# Side-chain replacements in a minibinder against a HicB-like antitoxin

The surface covered by the binder combines the target's strands with neighboring helices, where hydrophobic side chains lie among acidic ones. The target is a HicB-like antitoxin domain-containing protein from the Parcubacteria group.

Target sequence: MPQIKLKTEFFEEDGQIIGIAPEINVGSSGRDIVDAQRSLKEAIELWIEGCIEMGTLEQVLDEDGFSRKADGDWVHRQALSHQTATFSLPDLAVMA

Starting 87-residue minibinder: MSAEEELEELYESAKRAINREMAKANQDFRQEKRALRERLKSSDEISEEEREEIKKEIEEVEGEMEDMQRFFFEIQRLVDSIVEEAR

Backbone model:
Amino acid sequence: MPQIKLKTEFFEEDGQIIGIAPEINVGSSGRDIVDAQRSLKEAIELWIEGCIEMGTLEQVLDEDGFSRKADGDWVHRQALSHQTATFSLPDLAVMA
Amino acid sequence: MSAEEELEELYESAKRAINREMAKANQDFRQEKRALRERLKSSDEISEEEREEIKKEIEEVEGEMEDMQRFFFEIQRLVDSIVEEAR
């Protein structure tokens, strides 16, 4: 059975924990991290089900930057490198 | 089943329904964008003015997707609040 690896990111925002799978732009929330993990997993599963019902799963994954490997698994086409750089910002307190 | 267990089941059922609607909306917006992009690709027969209008429509769909996602996060926050008050 083919598999896909998705990033998941979690943030605290306005009294809830928001979970996002940024590669497919799917989100959900929970009252704590464990609940948010459960809810996001559910949201992703429902999203995949919807894609399958519409017959668009492969098309959507390709649009989102995934390629299908020979073993049938989907892998996101990775950036050549990941680097961190520092940039100066204007003093926001005086820009109003 | 205890009242606490009933409340938890209602919470999970509400979250599942919201997650399903978010997934449906995401896919509907993706389909709309795809149709517009196809019109740009088959563009040999459309004017530059029509191309610009189609690009504007794509931007509008992208804004609607963002608005809908924010709306669903607001709904999820309301559900959290309602369930917390019921405890």

The binder meets this surface with two helices. Every structure and binding outcome here is computed, not measured. Each variant makes two replacements in the running best, initially the starting minibinder.

## Variant 1

Arg20 to Val changes a helix 1 residue resting on target Leu46. Phe73 to Asn removes a helix 2 ring covering target Ile18, Ile20, Gly27 and Ser28. The predicted loss is large. No reliable bound arrangement emerges, so new contacts are unknown, but a small polar amide probably suits that hydrophobic strand patch poorly.

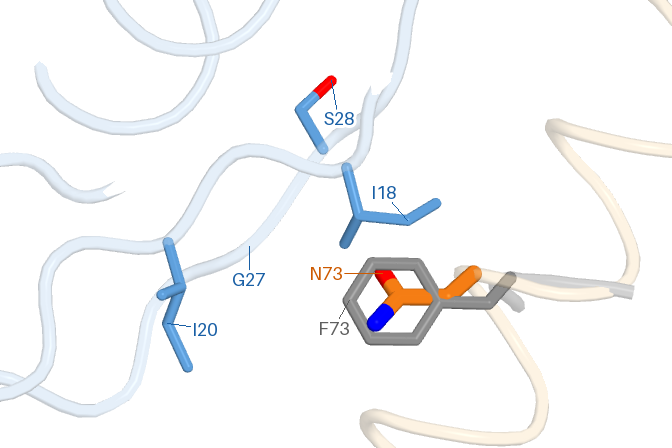
Phe73 to Asn beside target Ile18, Ile20, Gly27 and Ser28, with the old side chain gray, the new orange and target residues blue. The close-ups each come from a single predicted structure, whose polar contacts are dashed; the description keeps to bonds found in a majority of the models.

## Variant 2

Arg30 to Gln, in helix 1, accompanies Gln69 to Glu, in helix 2. The arginine hydrogen-bonds to the target's Ile24 backbone, lies against Val60 and salt-bridges Asp64; binder Gln69 hydrogen-bonds to target Asn25. The modelled interaction gets much weaker. Glu69 keeps its bond, but Gln30 has no lasting contact, suggesting that arginine's reach and charge matter.

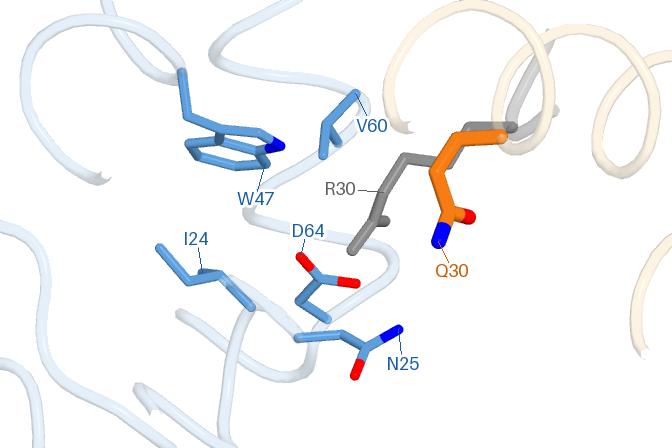
Arg30 to Gln beside target Ile24, Val60 and Asp64.

## Variant 3

Glu12 to Asp and Ala23 to Lys alter helix 1, where the glutamate grazes target Arg38 and the alanine sits against target Trp47. The pair is computed to be strongly unfavorable. Asp12 salt-bridges the target's Arg38 but approaches its acidic Asp35. Lys23 contacts target Leu46 and Trp47, while binder Asn26 loses its packing against that tryptophan, possibly through crowding.

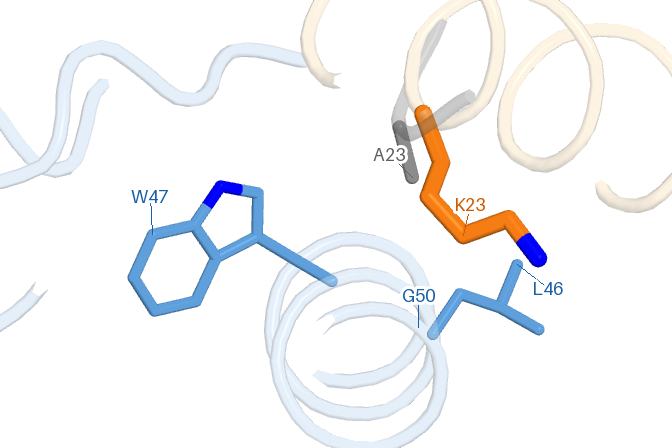
Ala23 to Lys beside target Leu46 and Trp47.

## Variant 4

In helix 1, Arg16 to Met replaces a residue that salt-bridges target Glu42 and touches Leu46. Gln27 to Tyr replaces one that bonds to the target's Trp47 backbone and contacts Cys51 and Met54. The variant is predicted to bind more weakly. Met16 still touches target Glu42, without a charge pair, and Tyr27 retains only target Met54. Either lost polar interaction could be responsible.

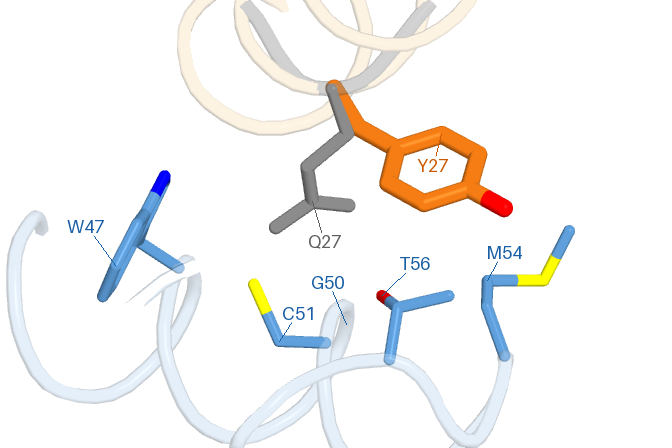
Gln27 to Tyr beside target Trp47, Cys51 and Met54.

## Variant 5

Arg20 to Lys, against target Leu46, joins Arg30 to Gln, at the contact with target Ile24, Val60 and Asp64. A predicted loss follows. Lys20 only brushes target Leu46, and Gln30 target Val60. Both variants containing Gln30 fare worse, which points toward the missing arginine without isolating it.

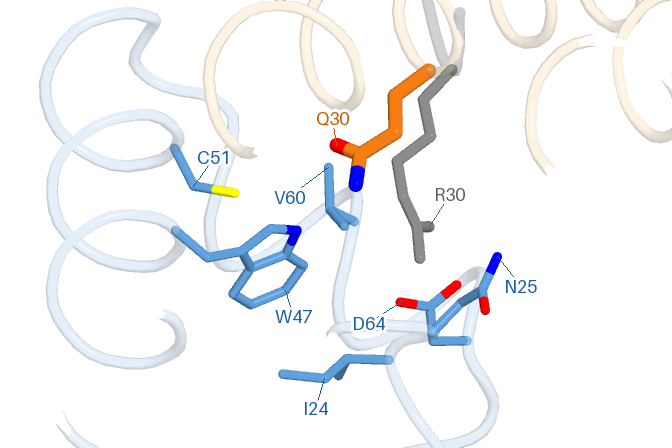
Arg30 to Gln among target Ile24, Trp47, Val60 and Asp64.

## Variant 6

Tyr11 to Arg replaces a helix 1 ring that lies against target Arg31 and hydrogen-bonds to Asp35. Met65 to Glu changes a helix 2 residue with no stable target contact. The modelled interaction gets stronger, and both replacements enter the running best. Arg11 salt-bridges the target's Asp35 despite its nearby Arg31 and Arg38, and Glu65 hydrogen-bonds to target Asn25. Binder Lys15 also pairs with Asp35. These additions plausibly outweigh contacts lost elsewhere on helix 1.

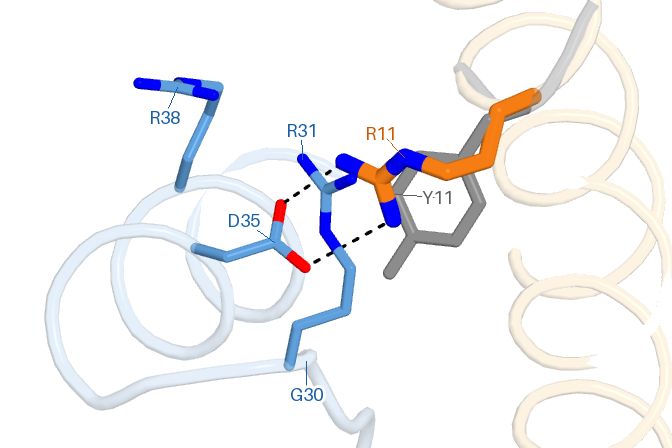
Tyr11 to Arg beside target Arg31, Asp35 and Arg38.

## Variant 7

Arg30 to Tyr changes the partner of target Asp64, and Phe73 to Ala trims the ring over target Ile18 and Ile20. Binding is predicted to be far weaker. Tyr30 reaches target Val60 and Glu63 but cannot form a salt bridge, while Ala73 merely skims target Gln16. Both helices probably lose an anchor.

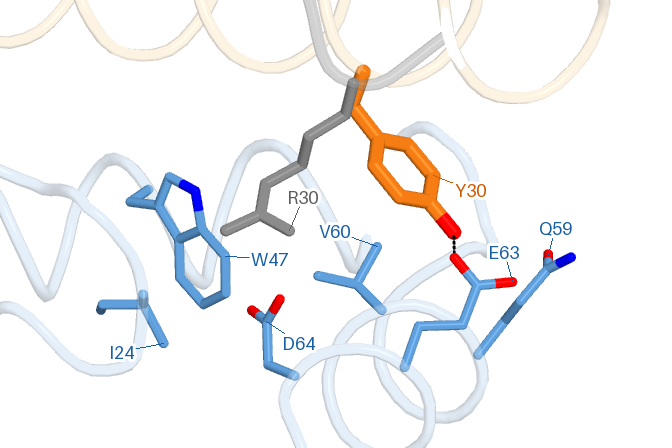
Arg30 to Tyr beside target Val60, Glu63 and Asp64.

## Variant 8

Arg77 to His alters a helix 2 contact with target Asp14 and Gln16, while Arg87 to Trp removes a terminal positive charge near target Arg31. Predicted binding is essentially unchanged, so the running best stays. His77 keeps target Gln16, and Trp87 finds no steady partner. The repulsion at the terminus may cost little.

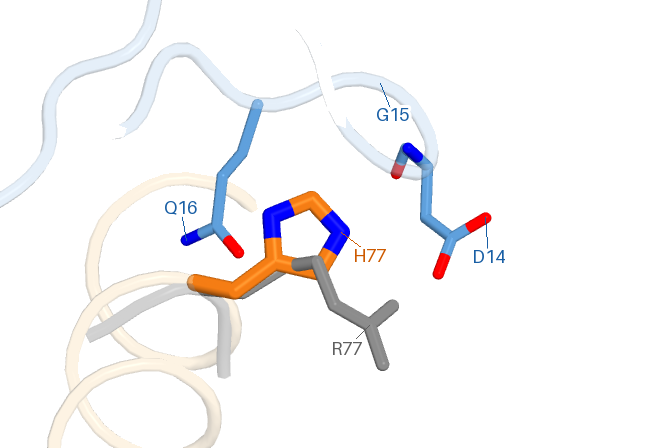
Arg77 to His beside target Asp14 and Gln16.

## Variant 9

Lys15 to Arg comes with Arg77 to Glu. The helix 1 lysine bonds to the target's Ser29 backbone and Asp35, and the arginine touches its Asp14 and Gln16. The modelled interaction holds level, and neither replacement is kept. Arg15 preserves the backbone bond and trades target Asp35 for Ser39. Glu77 still touches target Gln16, suggesting that positive charge is dispensable there.

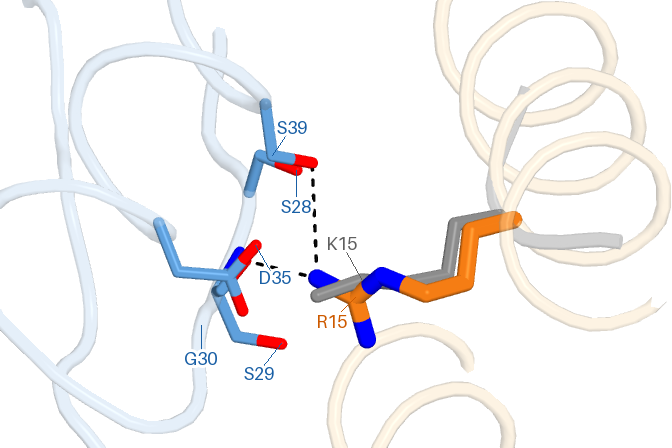
Lys15 to Arg beside target Ser29, Asp35 and Ser39.

## Variant 10

Arg11 to Asp reverses the charge paired with target Asp35, and Gln69 to Leu changes a light contact around target Asn25. There is no clear predicted gain or loss, and the running best stands. Leu69 grazes the same asparagine. Asp11 pairs with target Arg31 while sitting near Asp35, so either charge apparently finds both attraction and repulsion here.

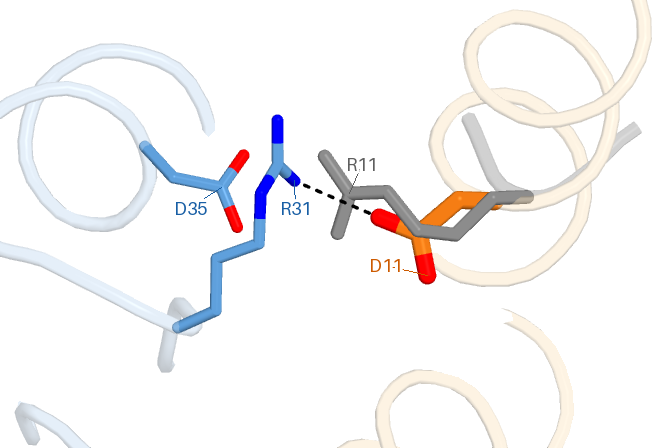
Arg11 to Asp beside target Arg31 and Asp35.

## Variant 11

Phe73 to Ile shrinks the side chain on the hydrophobic strand patch. Gln76 to Glu changes its helix 2 neighbor, which hydrogen-bonds to target Ser28 and Ser29. The pair is computed to be neutral and is not carried forward. Ile73 covers target Ile18 and Gly27, and Glu76 keeps the serine bonds, so a smaller hydrophobic group seems adequate.

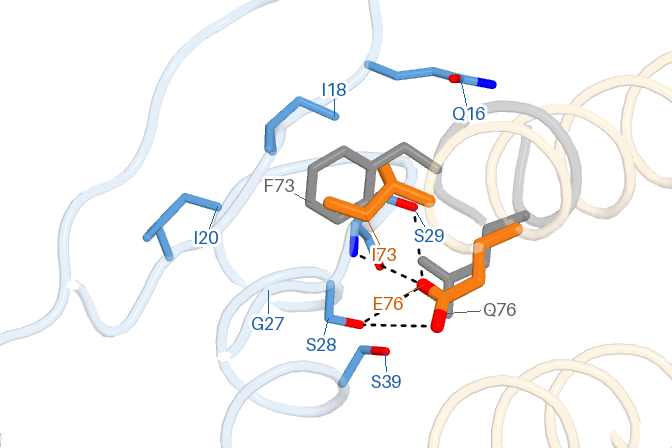
Phe73 to Ile and Gln76 to Glu beside target Ile18, Gly27, Ser28 and Ser29.

## Variant 12

Arg16 to Asn shortens the residue spanning target Glu42 and Leu46, and Asp80 to Gln neutralizes a helix 2 charge near target Asp35. The modelled interaction gets weaker. Gln80 rests on target Arg31, while Asn16 hydrogen-bonds to target Glu42 and leaves Leu46. As with Met16, the missing salt bridge is a likely cost.

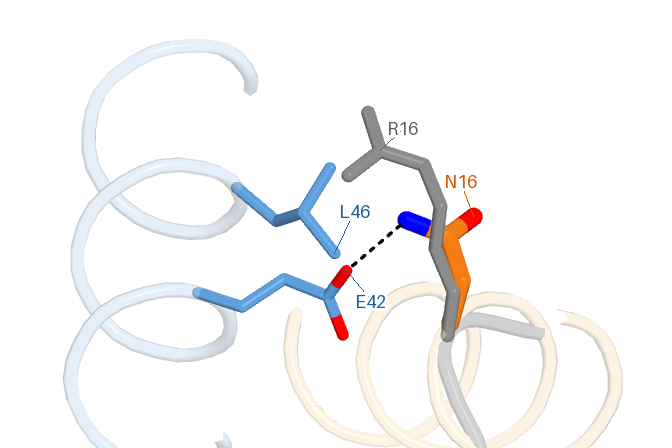
Arg16 to Asn beside target Glu42 and Leu46.

## Variant 13

Glu12 to Asp and, in helix 2, Arg70 to Glu alter salt bridges to target Arg38 and Glu13, respectively. Predicted binding stays similar, leaving the running best in place. Both bridges disappear, so they probably contribute little. This tolerance of Asp12 also implicates Lys23 in variant 3.

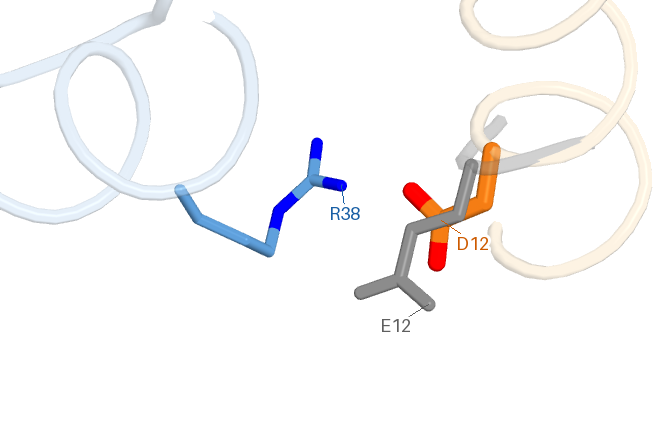
Glu12 to Asp beside target Arg38.

## Variant 14

Lys15 to Leu removes the amine that engages target Ser29 and Asp35, and Gln27 to Glu places a charge against target Met54. The combination is computed to be unfavorable. Leu15 only grazes target Glu42. Glu27 stays on the methionine, where a carboxylate may be poorly solvated, and binder Asn26 loses its bond to the target's Ile24 backbone.

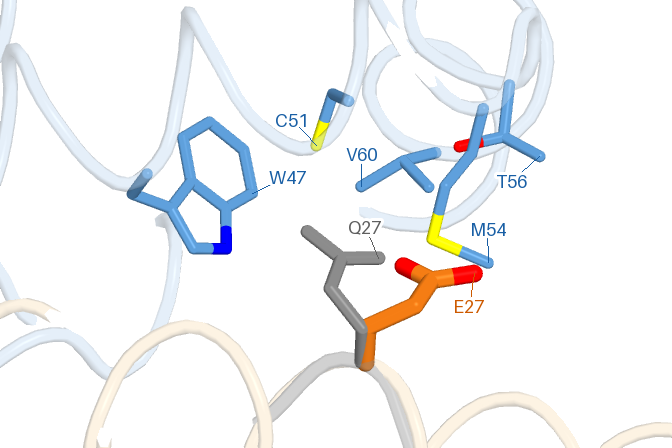
Gln27 to Glu beside target Trp47, Cys51 and Met54.

## Variant 15

Lys15 to Thr again changes the partner of target Ser29 and Asp35, while Glu74 to Gln neutralizes a helix 2 charge near target Asp14. The modelled interaction is about as strong, and neither is retained. Thr15 makes only glancing contacts, Gln74 has no steady ones, and binder Gln76 loses its serine bonds. Those bonds and the lysine's may be dispensable, or reduced repulsion may compensate.

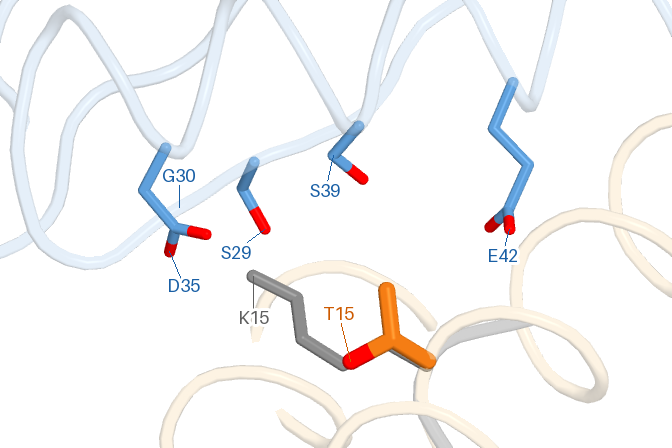
Lys15 to Thr beside target Ser29, Asp35, Ser39 and Glu42.

## Variant 16

Gln31 to Ile changes a helix 1 residue just reaching target Met54, and Phe73 to Leu replaces the ring on the strand patch. Computed binding is comparable, so the running best remains. Ile31 settles against the methionine, and Leu73 against target Ile18 and Ser28. Like isoleucine, leucine appears to supply enough nonpolar bulk.

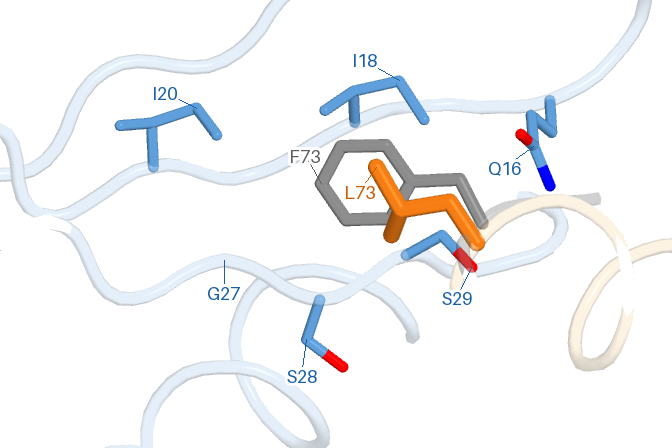
Phe73 to Leu beside target Ile18, Ile20 and Ser28.

## Variant 17

Asn19 to His alters a helix 1 residue that hydrogen-bonds to target Ser28, Ser39 and Glu42 and touches Ala43. Ala86 to Leu, in helix 2, changes one with no steady target contact. The variant is predicted to bind more tightly and becomes the running best. His19 keeps the bonds to target Ser28 and Glu42 while nestling against these residues, Ser39 and Ala43. Leu86 remains off the interface, so fuller packing by the polar ring is the likelier cause, though it is not tested alone.

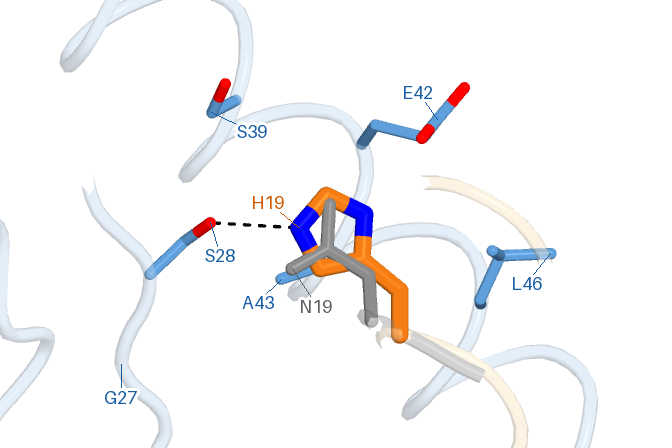
Asn19 to His among target Ser28, Ser39, Glu42 and Ala43.

## Variant 18

Arg34 to Asn shortens a helix 1 residue that touches target Gln59 and salt-bridges Glu63. Arg77 to Leu replaces one now paired with target Asp14. The result is a large predicted loss. Asn34 keeps only a hydrogen bond to target Glu63, Leu77 touches target Gln16, and binder Arg30 loses its backbone bond to target Ile24. Since position 77 tolerates histidine and glutamate, losing Arg34 is the more probable cause.

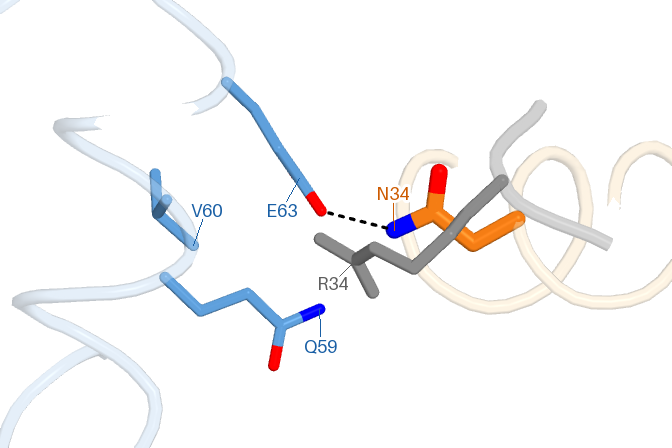
Arg34 to Asn beside target Gln59, Val60 and Glu63.

## The resulting design and what the target favors

The overall best is variant 17, carrying Tyr11 to Arg, Asn19 to His, Met65 to Glu and Ala86 to Leu.

Final sequence: MSAEEELEELRESAKRAIHREMAKANQDFRQEKRALRERLKSSDEISEEEREEIKKEIEEVEGEEEDMQRFFFEIQRLVDSIVEELR

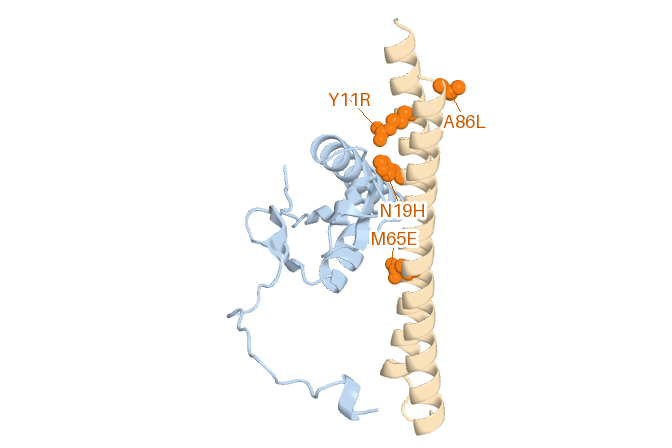
The final complex, with the target pale blue, the binder pale orange and side chains that differ from the start as orange spheres.

Because replacements come in pairs, preferences at single positions are inferences. On helix 1, the predictions favor long, positive side chains facing the target's acids: binder Arg16, Arg30 and Arg34 pair with target Glu42, Asp64 and Glu63, respectively. They also favor a small residue at binder position 23 against target Trp47, and histidine at position 19, combining packing with hydrogen bonds. Binder Arg11 and Glu65 are favorable together, and Arg20 is retained against target Leu46.

On helix 2, the predictions favor a sizeable hydrophobic residue at position 73, whether phenylalanine, leucine or isoleucine, over target Ile18. Binder positions 70 and 77 appear more permissive, as do 11 and 12 on helix 1. The models argue against neutralizing the three anchoring arginines, placing lysine at position 23, introducing tyrosine or glutamate at 27, or leaving a small or polar side chain at 73.